User: The target is bacterial 3-hydroxylacyl-ACP dehydratase.

Target sequence: MEHFELQDLSQILPHRGDSILIDQIVEQRPDSILVSLIVGDSPWLCDAEGRVAPWVSMEYMAQAVAAFEGLMAAQAQQSQRPGFLVSVSGLVLPADPFQSGDRLWVSAQRKLGRPGLRVVAHYASLHRDDPRAGGALLAEGRFSVAIAQAEVKTKA

Starting minibinder sequence: MKKKRKTIEIKNLRVIPPSEVSDDIPDLNDLLNQYDEDVEGDVLIRVGGKWYVGKARLTVEEE

Structure prediction before any mutation:
Amino acid sequence: MEHFELQDLSQILPHRGDSILIDQIVEQRPDSILVSLIVGDSPWLCDAEGRVAPWVSMEYMAQAVAAFEGLMAAQAQQSQRPGFLVSVSGLVLPADPFQSGDRLWVSAQRKLGRPGLRVVAHYASLHRDDPRAGGALLAEGRFSVAIAQAEVKTKA
Amino acid sequence: MKKKRKTIEIKNLRVIPPSEVSDDIPDLNDLLNQYDEDVEGDVLIRVGGKWYVGKARLTVEEE
Repeated sequence: MEHFELQDLSQILPHRGDSILIDQIVEQRPDSILVSLIVGDSPWLCDAEGRVAPWVSMEYMAQAVAAFEGLMAAQAQQSQRPGFLVSVSGLVLPADPFQSGDRLWVSAQRKLGRPGLRVVAHYASLHRDDPRAGGALLAEGRFSVAIAQAEVKTKA
Repeated sequence: MKKKRKTIEIKNLRVIPPSEVSDDIPDLNDLLNQYDEDVEGDVLIRVGGKWYVGKARLTVEEE
């Protein structure tokens, strides 16, 4: 499995620097990715006491999905393509806020679709600790993402 | 007090420009915090730097 640095994430995500909430790719498999992050302390993200609202879990999970798809595109030597969310199902979020400085893990796994399909479904989960060591589940959901497919035909 | 499990389904998400963002549409935080019963309606979310509107269904179950 290849590991990517934080700078590589900016090359495979459509986000600007301060909008990227995930820190590193911990592990990549053919159909999944595990990333980790430190909960940030920016004023637009957290309250005065450093608490981050539970709904931000959705952004963490969505960024893991985007990172997986961007990494797959890069490894296939394809240009990054715009992706956008079509639906989310089974979304469960934690009751308690996160604290800035906490480390979290996010897993995303392709469940339906193949490379090149217009819509691809992923299962994503957010964990308190490394899920490979049994870290507790905090949030989860199934994310269906439409990936723009601009196929350029060879011209004469 | 019994704990409740809240599960959300969001369909038909479409990107909207920031000028179409409206306080009349509940966001995800509103759905989670203001309802303790099953409800359906429009929802506003921001993901990946984009604003979306979609059709949400909140399901609330006793744990």

Advisor: All structures and binding outcomes here are computed, not measured.

User: Is R5->K + E9->V + I10->Y + G49->K in the binder likely to hurt the interaction?

Advisor: Yes, it is predicted to hurt badly. In the starting design, the binder's first strand runs along the target, with I10 hydrogen-bonded backbone to backbone with target V88 and E9 resting against target S89. Binder R5 and G49 make little or no contact. The variant has no reliable predicted placement, so its contacts cannot identify a culprit. The start remains the incumbent.

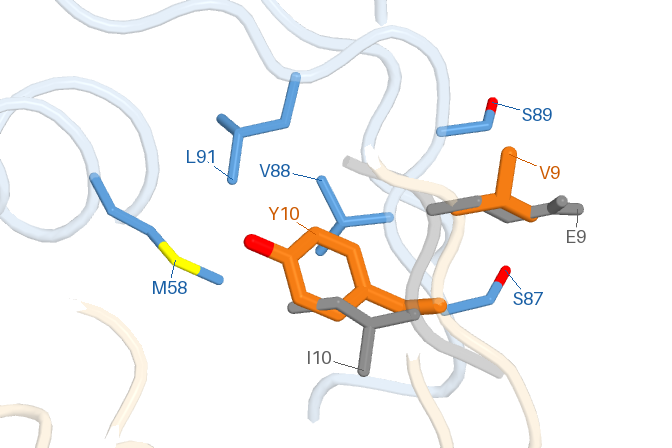
I10->Y and E9->V overlaid on the earlier pose near target V88 and S89, with old side chains gray, new ones orange and target residues blue. Dashes in these pictures mark polar contacts in a single prediction; a bond that most other predictions lack is treated as absent in the text.

User: Classify L13->I + N29->F + E37->D + I45->M as affinity-enhancing, affinity-reducing or neutral.

Advisor: Strongly affinity-reducing, by prediction. Binder I13 keeps the leucine's contacts with target L85, V86 and S87, F29 still meets target W55, and position 37 stays out of contact. Binder M45 engages target M58 more fully, while the unchanged binder L28 loses target L91. That lost hydrophobic contact may matter, but such modest shifts hardly explain so large a drop.

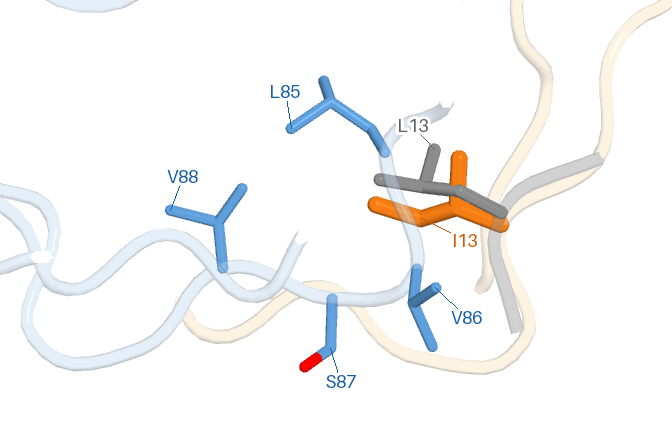
L13->I beside target L85, V86, S87 and V88.

User: Should I8->L + I10->H + G48->H + Y52->V be avoided?

Advisor: Yes, predicted binding drops steeply. All four original residues make hydrogen bonds: I8 and I10 pair with the backbone of target L91 and V88, the G48 backbone bonds to target E59, and Y52 bonds to the backbone of target L85. The variant cannot be placed with confidence, plausibly because several anchors are disturbed together.

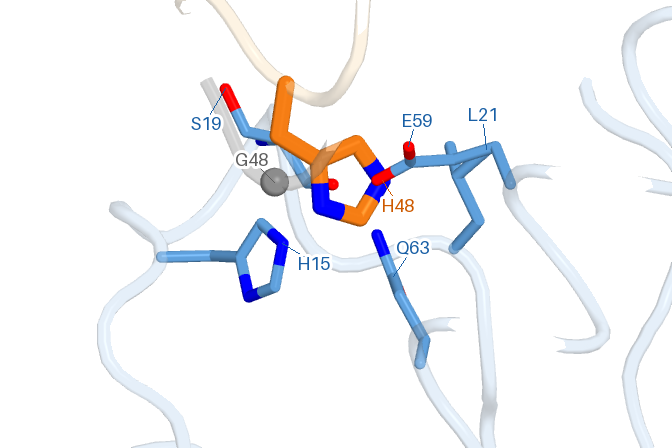
G48->H overlaid on the earlier pose near target H15, S19 and E59.

User: Is K50->E likely to weaken the interaction?

Advisor: No, the predicted interaction stays about the same. K50, on the binder's third strand, only grazes target G83, and E50 makes no lasting contact. A side chain so peripheral can apparently reverse its charge at little cost. The incumbent stays.

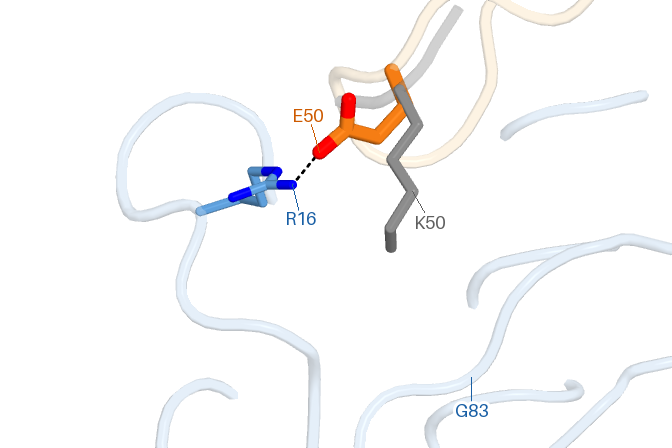
K50->E near target R16 and G83.

User: How would you classify the effect of T7->N on affinity?

Advisor: Affinity-reducing, in the model. T7, on the binder's first strand, sits against target G90, whereas N7 merely brushes target G90, L91 and V92. Threonine branches at its beta carbon, which suits a strand. Asparagine lacks that branch, so it may both fit less snugly and support the strand less well. It is not kept.

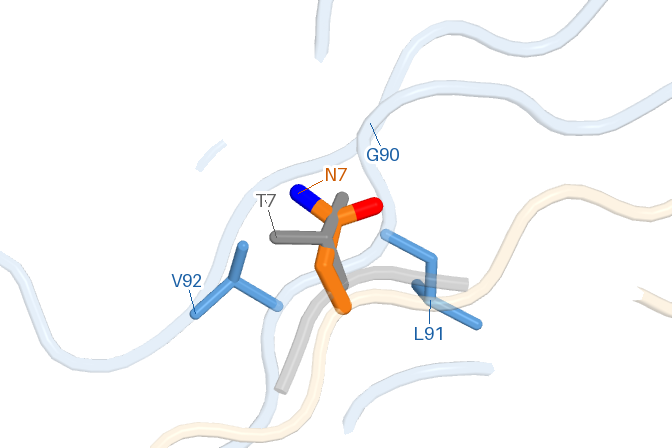
T7->N beside target G90, L91 and V92.

User: Should I avoid R5->Y + E9->Y + L13->V + L32->R?

Advisor: Yes, binding is expected to fall sharply. In the incumbent, loop residue L13 lies across target L85, V86 and S87, helix residue L32 meets target L93, E9 meets target S89, and R5 is marginal. No dependable bound arrangement emerges for the variant. Shortening one leucine and swapping another for a charge could spoil two hydrophobic contacts, though neither change is isolated.

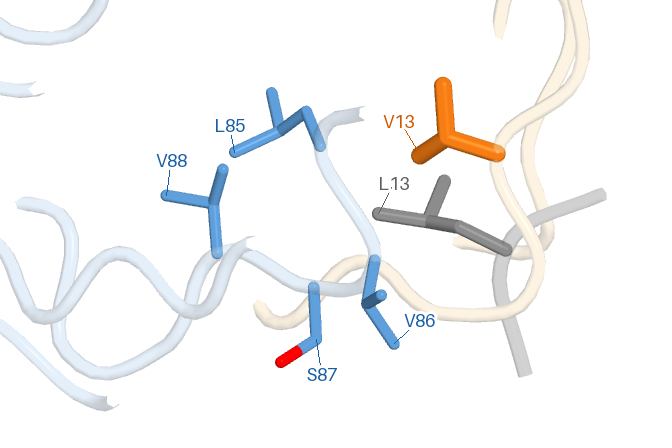
L13->V beside target L85, V86, S87 and V88.

User: Would V47->D hurt the interaction?

Advisor: Yes, the prediction is that it does. V47, on the binder's second strand, nestles against target M58 and L85. D47 keeps the L85 contact but loses M58 and brings a negative charge close to target E59. Repulsion and lost hydrophobic packing are the likely costs, so valine stays.

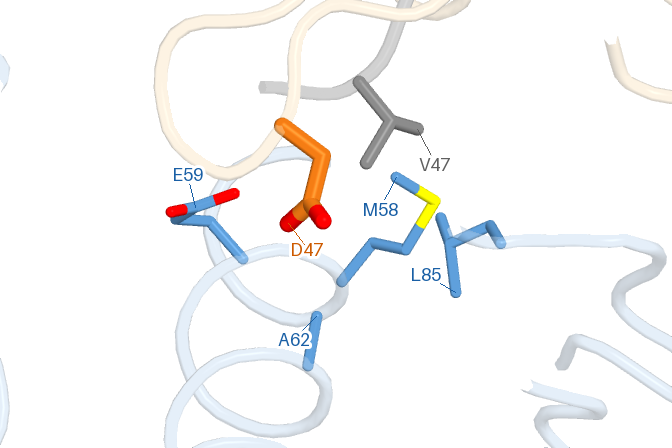
V47->D among target M58, E59, A62 and L85.

User: Is T7->I affinity-enhancing, affinity-reducing or neutral?

Advisor: Affinity-enhancing, as computed. Binder I7 rests on target G90 just as threonine does, so no new partner explains the gain. Isoleucine keeps the beta branch that asparagine lacks and adds nonpolar surface, which may steady the strand and cover the glycine better. This design becomes the incumbent.

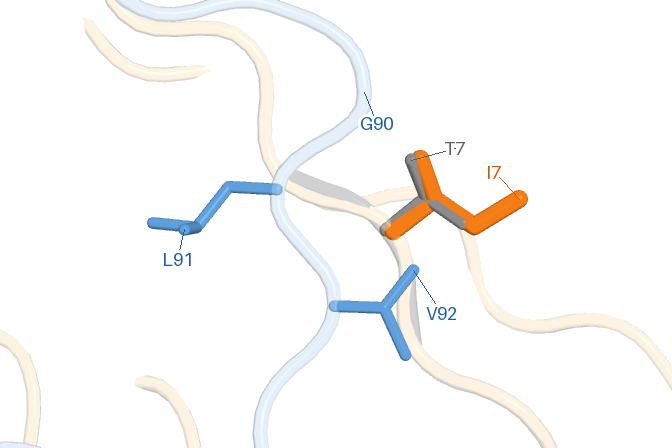
T7->I beside target G90, L91 and V92.

User: Is K6->Y + L13->I + L32->I + I45->G something to avoid?

Advisor: Yes, modelled binding is far weaker. In the incumbent, L13 covers target L85 through S87, L32 meets target L93 and I45 meets target M58, while K6 only skims the surface. The model finds no trustworthy position for the variant. Glycine removes a hydrophobic side chain and may loosen the second strand, but any of the four replacements could contribute.

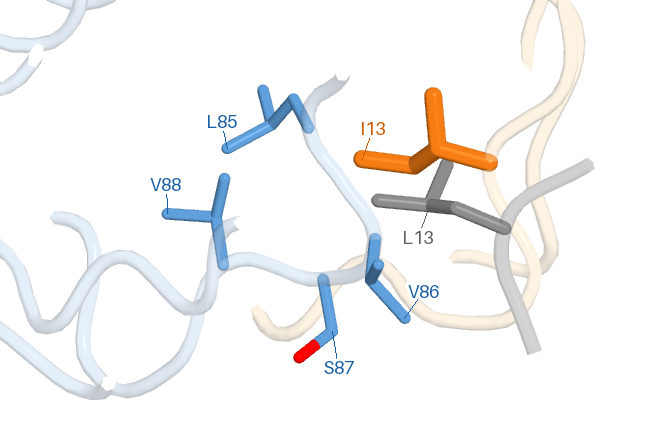
L13->I near target L85, V86, S87 and V88.

User: Is I8->S + N12->L + L13->V + V47->K likely to harm the interaction?

Advisor: Yes, the predicted harm is large. Binder I8, L13 and V47 supply nonpolar contacts to target residues including L91, L85 and M58, while N12 lightly touches target V86. The variant's placement is uncertain. Making those three hydrophobic side chains polar, smaller and charged, respectively, probably suits this greasy surface poorly.

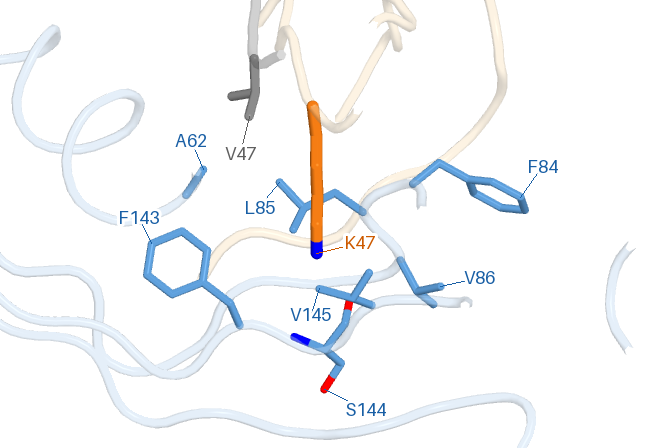
V47->K overlaid on the earlier pose near target A62, F84, L85 and V86.

User: Classify I45->V by its effect on affinity.

Advisor: Neutral, by prediction. Both side chains reach target M58 from the binder's second strand. Valine is one carbon smaller but still hydrophobic and beta-branched, which seems sufficient here. The incumbent keeps I45.

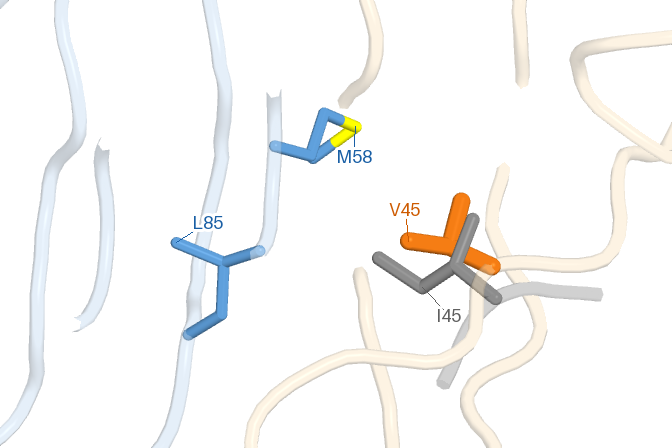
I45->V beside target M58 and L85.

User: Should K3->R + K11->T + N29->D + R46->F be avoided?

Advisor: No, it boosts predicted binding. The replaced positions keep their contacts: 3 stays clear of the target, 11 grazes target V86 and S87, 29 leans on target W55, and 46 brushes target W55 and E59. The unchanged binder V47 gains a contact with target E59, perhaps through a small shift in fit. The binder also becomes less positive in charge, but no single replacement can take the credit. All four join I7 in the new incumbent.

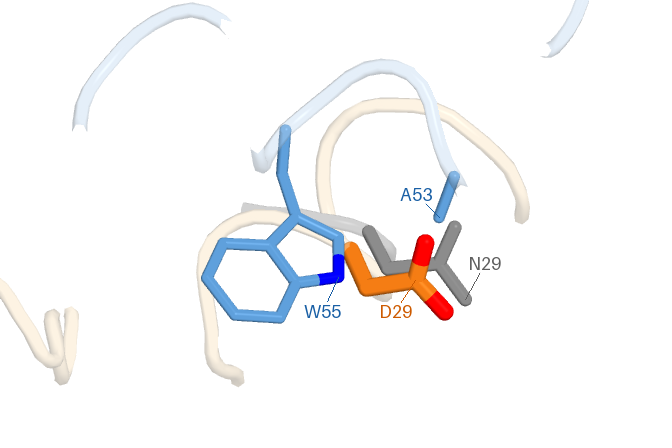
N29->D beside target A53 and W55.

User: Is K50->R likely to hurt the interaction?

Advisor: No, it is expected to stay much the same. Where binder K50 hardly reaches target G83, R50 hydrogen-bonds to that residue's backbone and lies against target F84. The added contacts bring no clear benefit, which, together with the glutamate result, suggests that this position contributes little. K50 is retained.

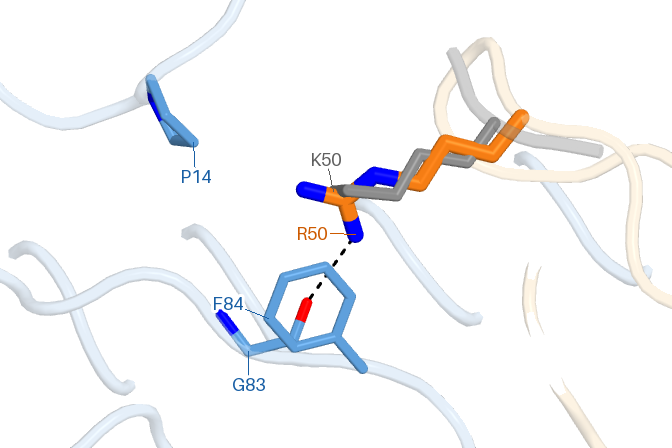
K50->R near target P14, G83 and F84.

User: Is L32->I + G49->E + K50->N + Y52->I enhancing, reducing or neutral for affinity?

Advisor: Affinity-reducing, by a wide predicted margin. Binder I52 loses the tyrosine's packing and hydrogen bond with target L85. Binder L28 also loses target L91 and L93, and binder G48 no longer bonds to target E59. New contacts do appear: I32 adds target W55, N50 bonds to the backbone of target H15, and E49 skims target S19. They apparently cannot make up for the lost anchors, though the responsible replacement is unclear.

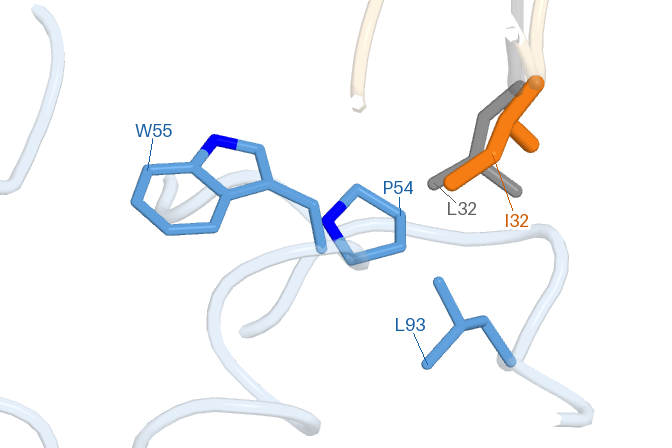
L32->I beside target P54, W55 and L93.

User: Should I steer clear of E9->D?

Advisor: Not necessarily; it is modelled as neutral. In the incumbent, E9 touches target S89 and hydrogen-bonds to the backbone of target G90. The shorter D9 keeps the bond and gives up the packing, which therefore seems dispensable. E9 stays.

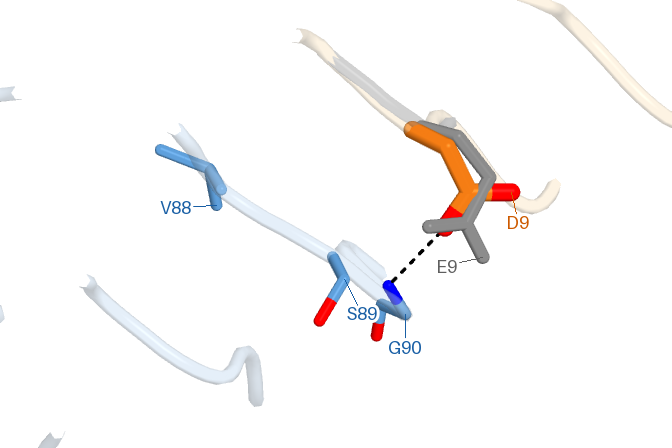
E9->D beside target V88, S89 and G90.

User: Would I10->W + T11->D + V47->K + G49->Y hurt the interaction?

Advisor: Yes, severely, according to the prediction. Binder I10 both pairs with and presses against target V88, V47 contacts target E59, and T11 and G49 make little or no contact. The variant has no convincing bound position. Tryptophan may be too bulky at position 10, and any attraction between lysine and target E59 fails to rescue this combination.

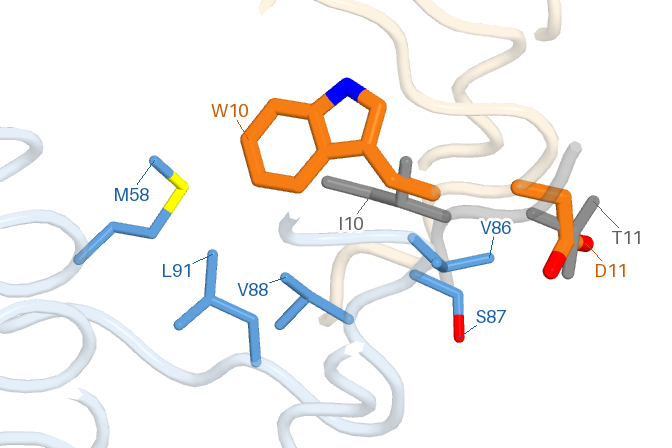
I10->W and T11->D near target M58, V86, S87, V88 and L91.

User: Which design is best overall?

Advisor: The one carrying K3->R + T7->I + K11->T + N29->D + R46->F. It is predicted to bind better than the start, and its interface is modelled with confidence.

Final sequence: MKRKRKIIEITNLRVIPPSEVSDDIPDLDDLLNQYDEDVEGDVLIFVGGKWYVGKARLTVEEE

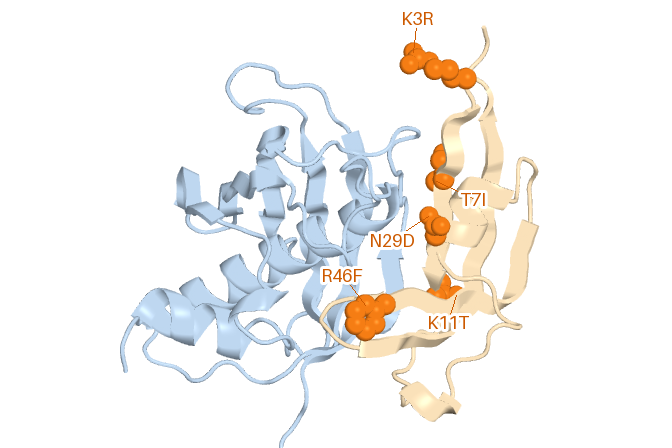
The whole final complex, with the target pale blue, the binder pale orange and side chains that differ from the start as orange spheres.

User: What does this target want from a binder?

Advisor: The predictions favor backbone pairing supported by hydrophobic packing. Binder I8 and I10 pair with target L91 and V88, and binder N12 and L13 with target V86. At binder position 7, over target G90, they favor a nonpolar, beta-branched side chain; isoleucine there is the only gain traced to one replacement.

Around that strand, they favor keeping binder L13 and V15 against the target's F84 to S87 stretch, and binder L28 and L32 on the patch formed by target W55, M58, L91 and L93. Isoleucine or valine suits binder position 45, beside target M58. The best design also keeps V47 and G48 next to target E59, and Y52 bonded to target L85. Binder position 50 accepts either charge, and position 9 either acidic residue.

The predictions argue against asparagine at binder position 7 and aspartate at 47. They also disfavor combinations that put an aromatic ring at 10 or lysine at 47, or that replace I8, L13, L32, G49 or Y52, although none of those changes is assessed alone.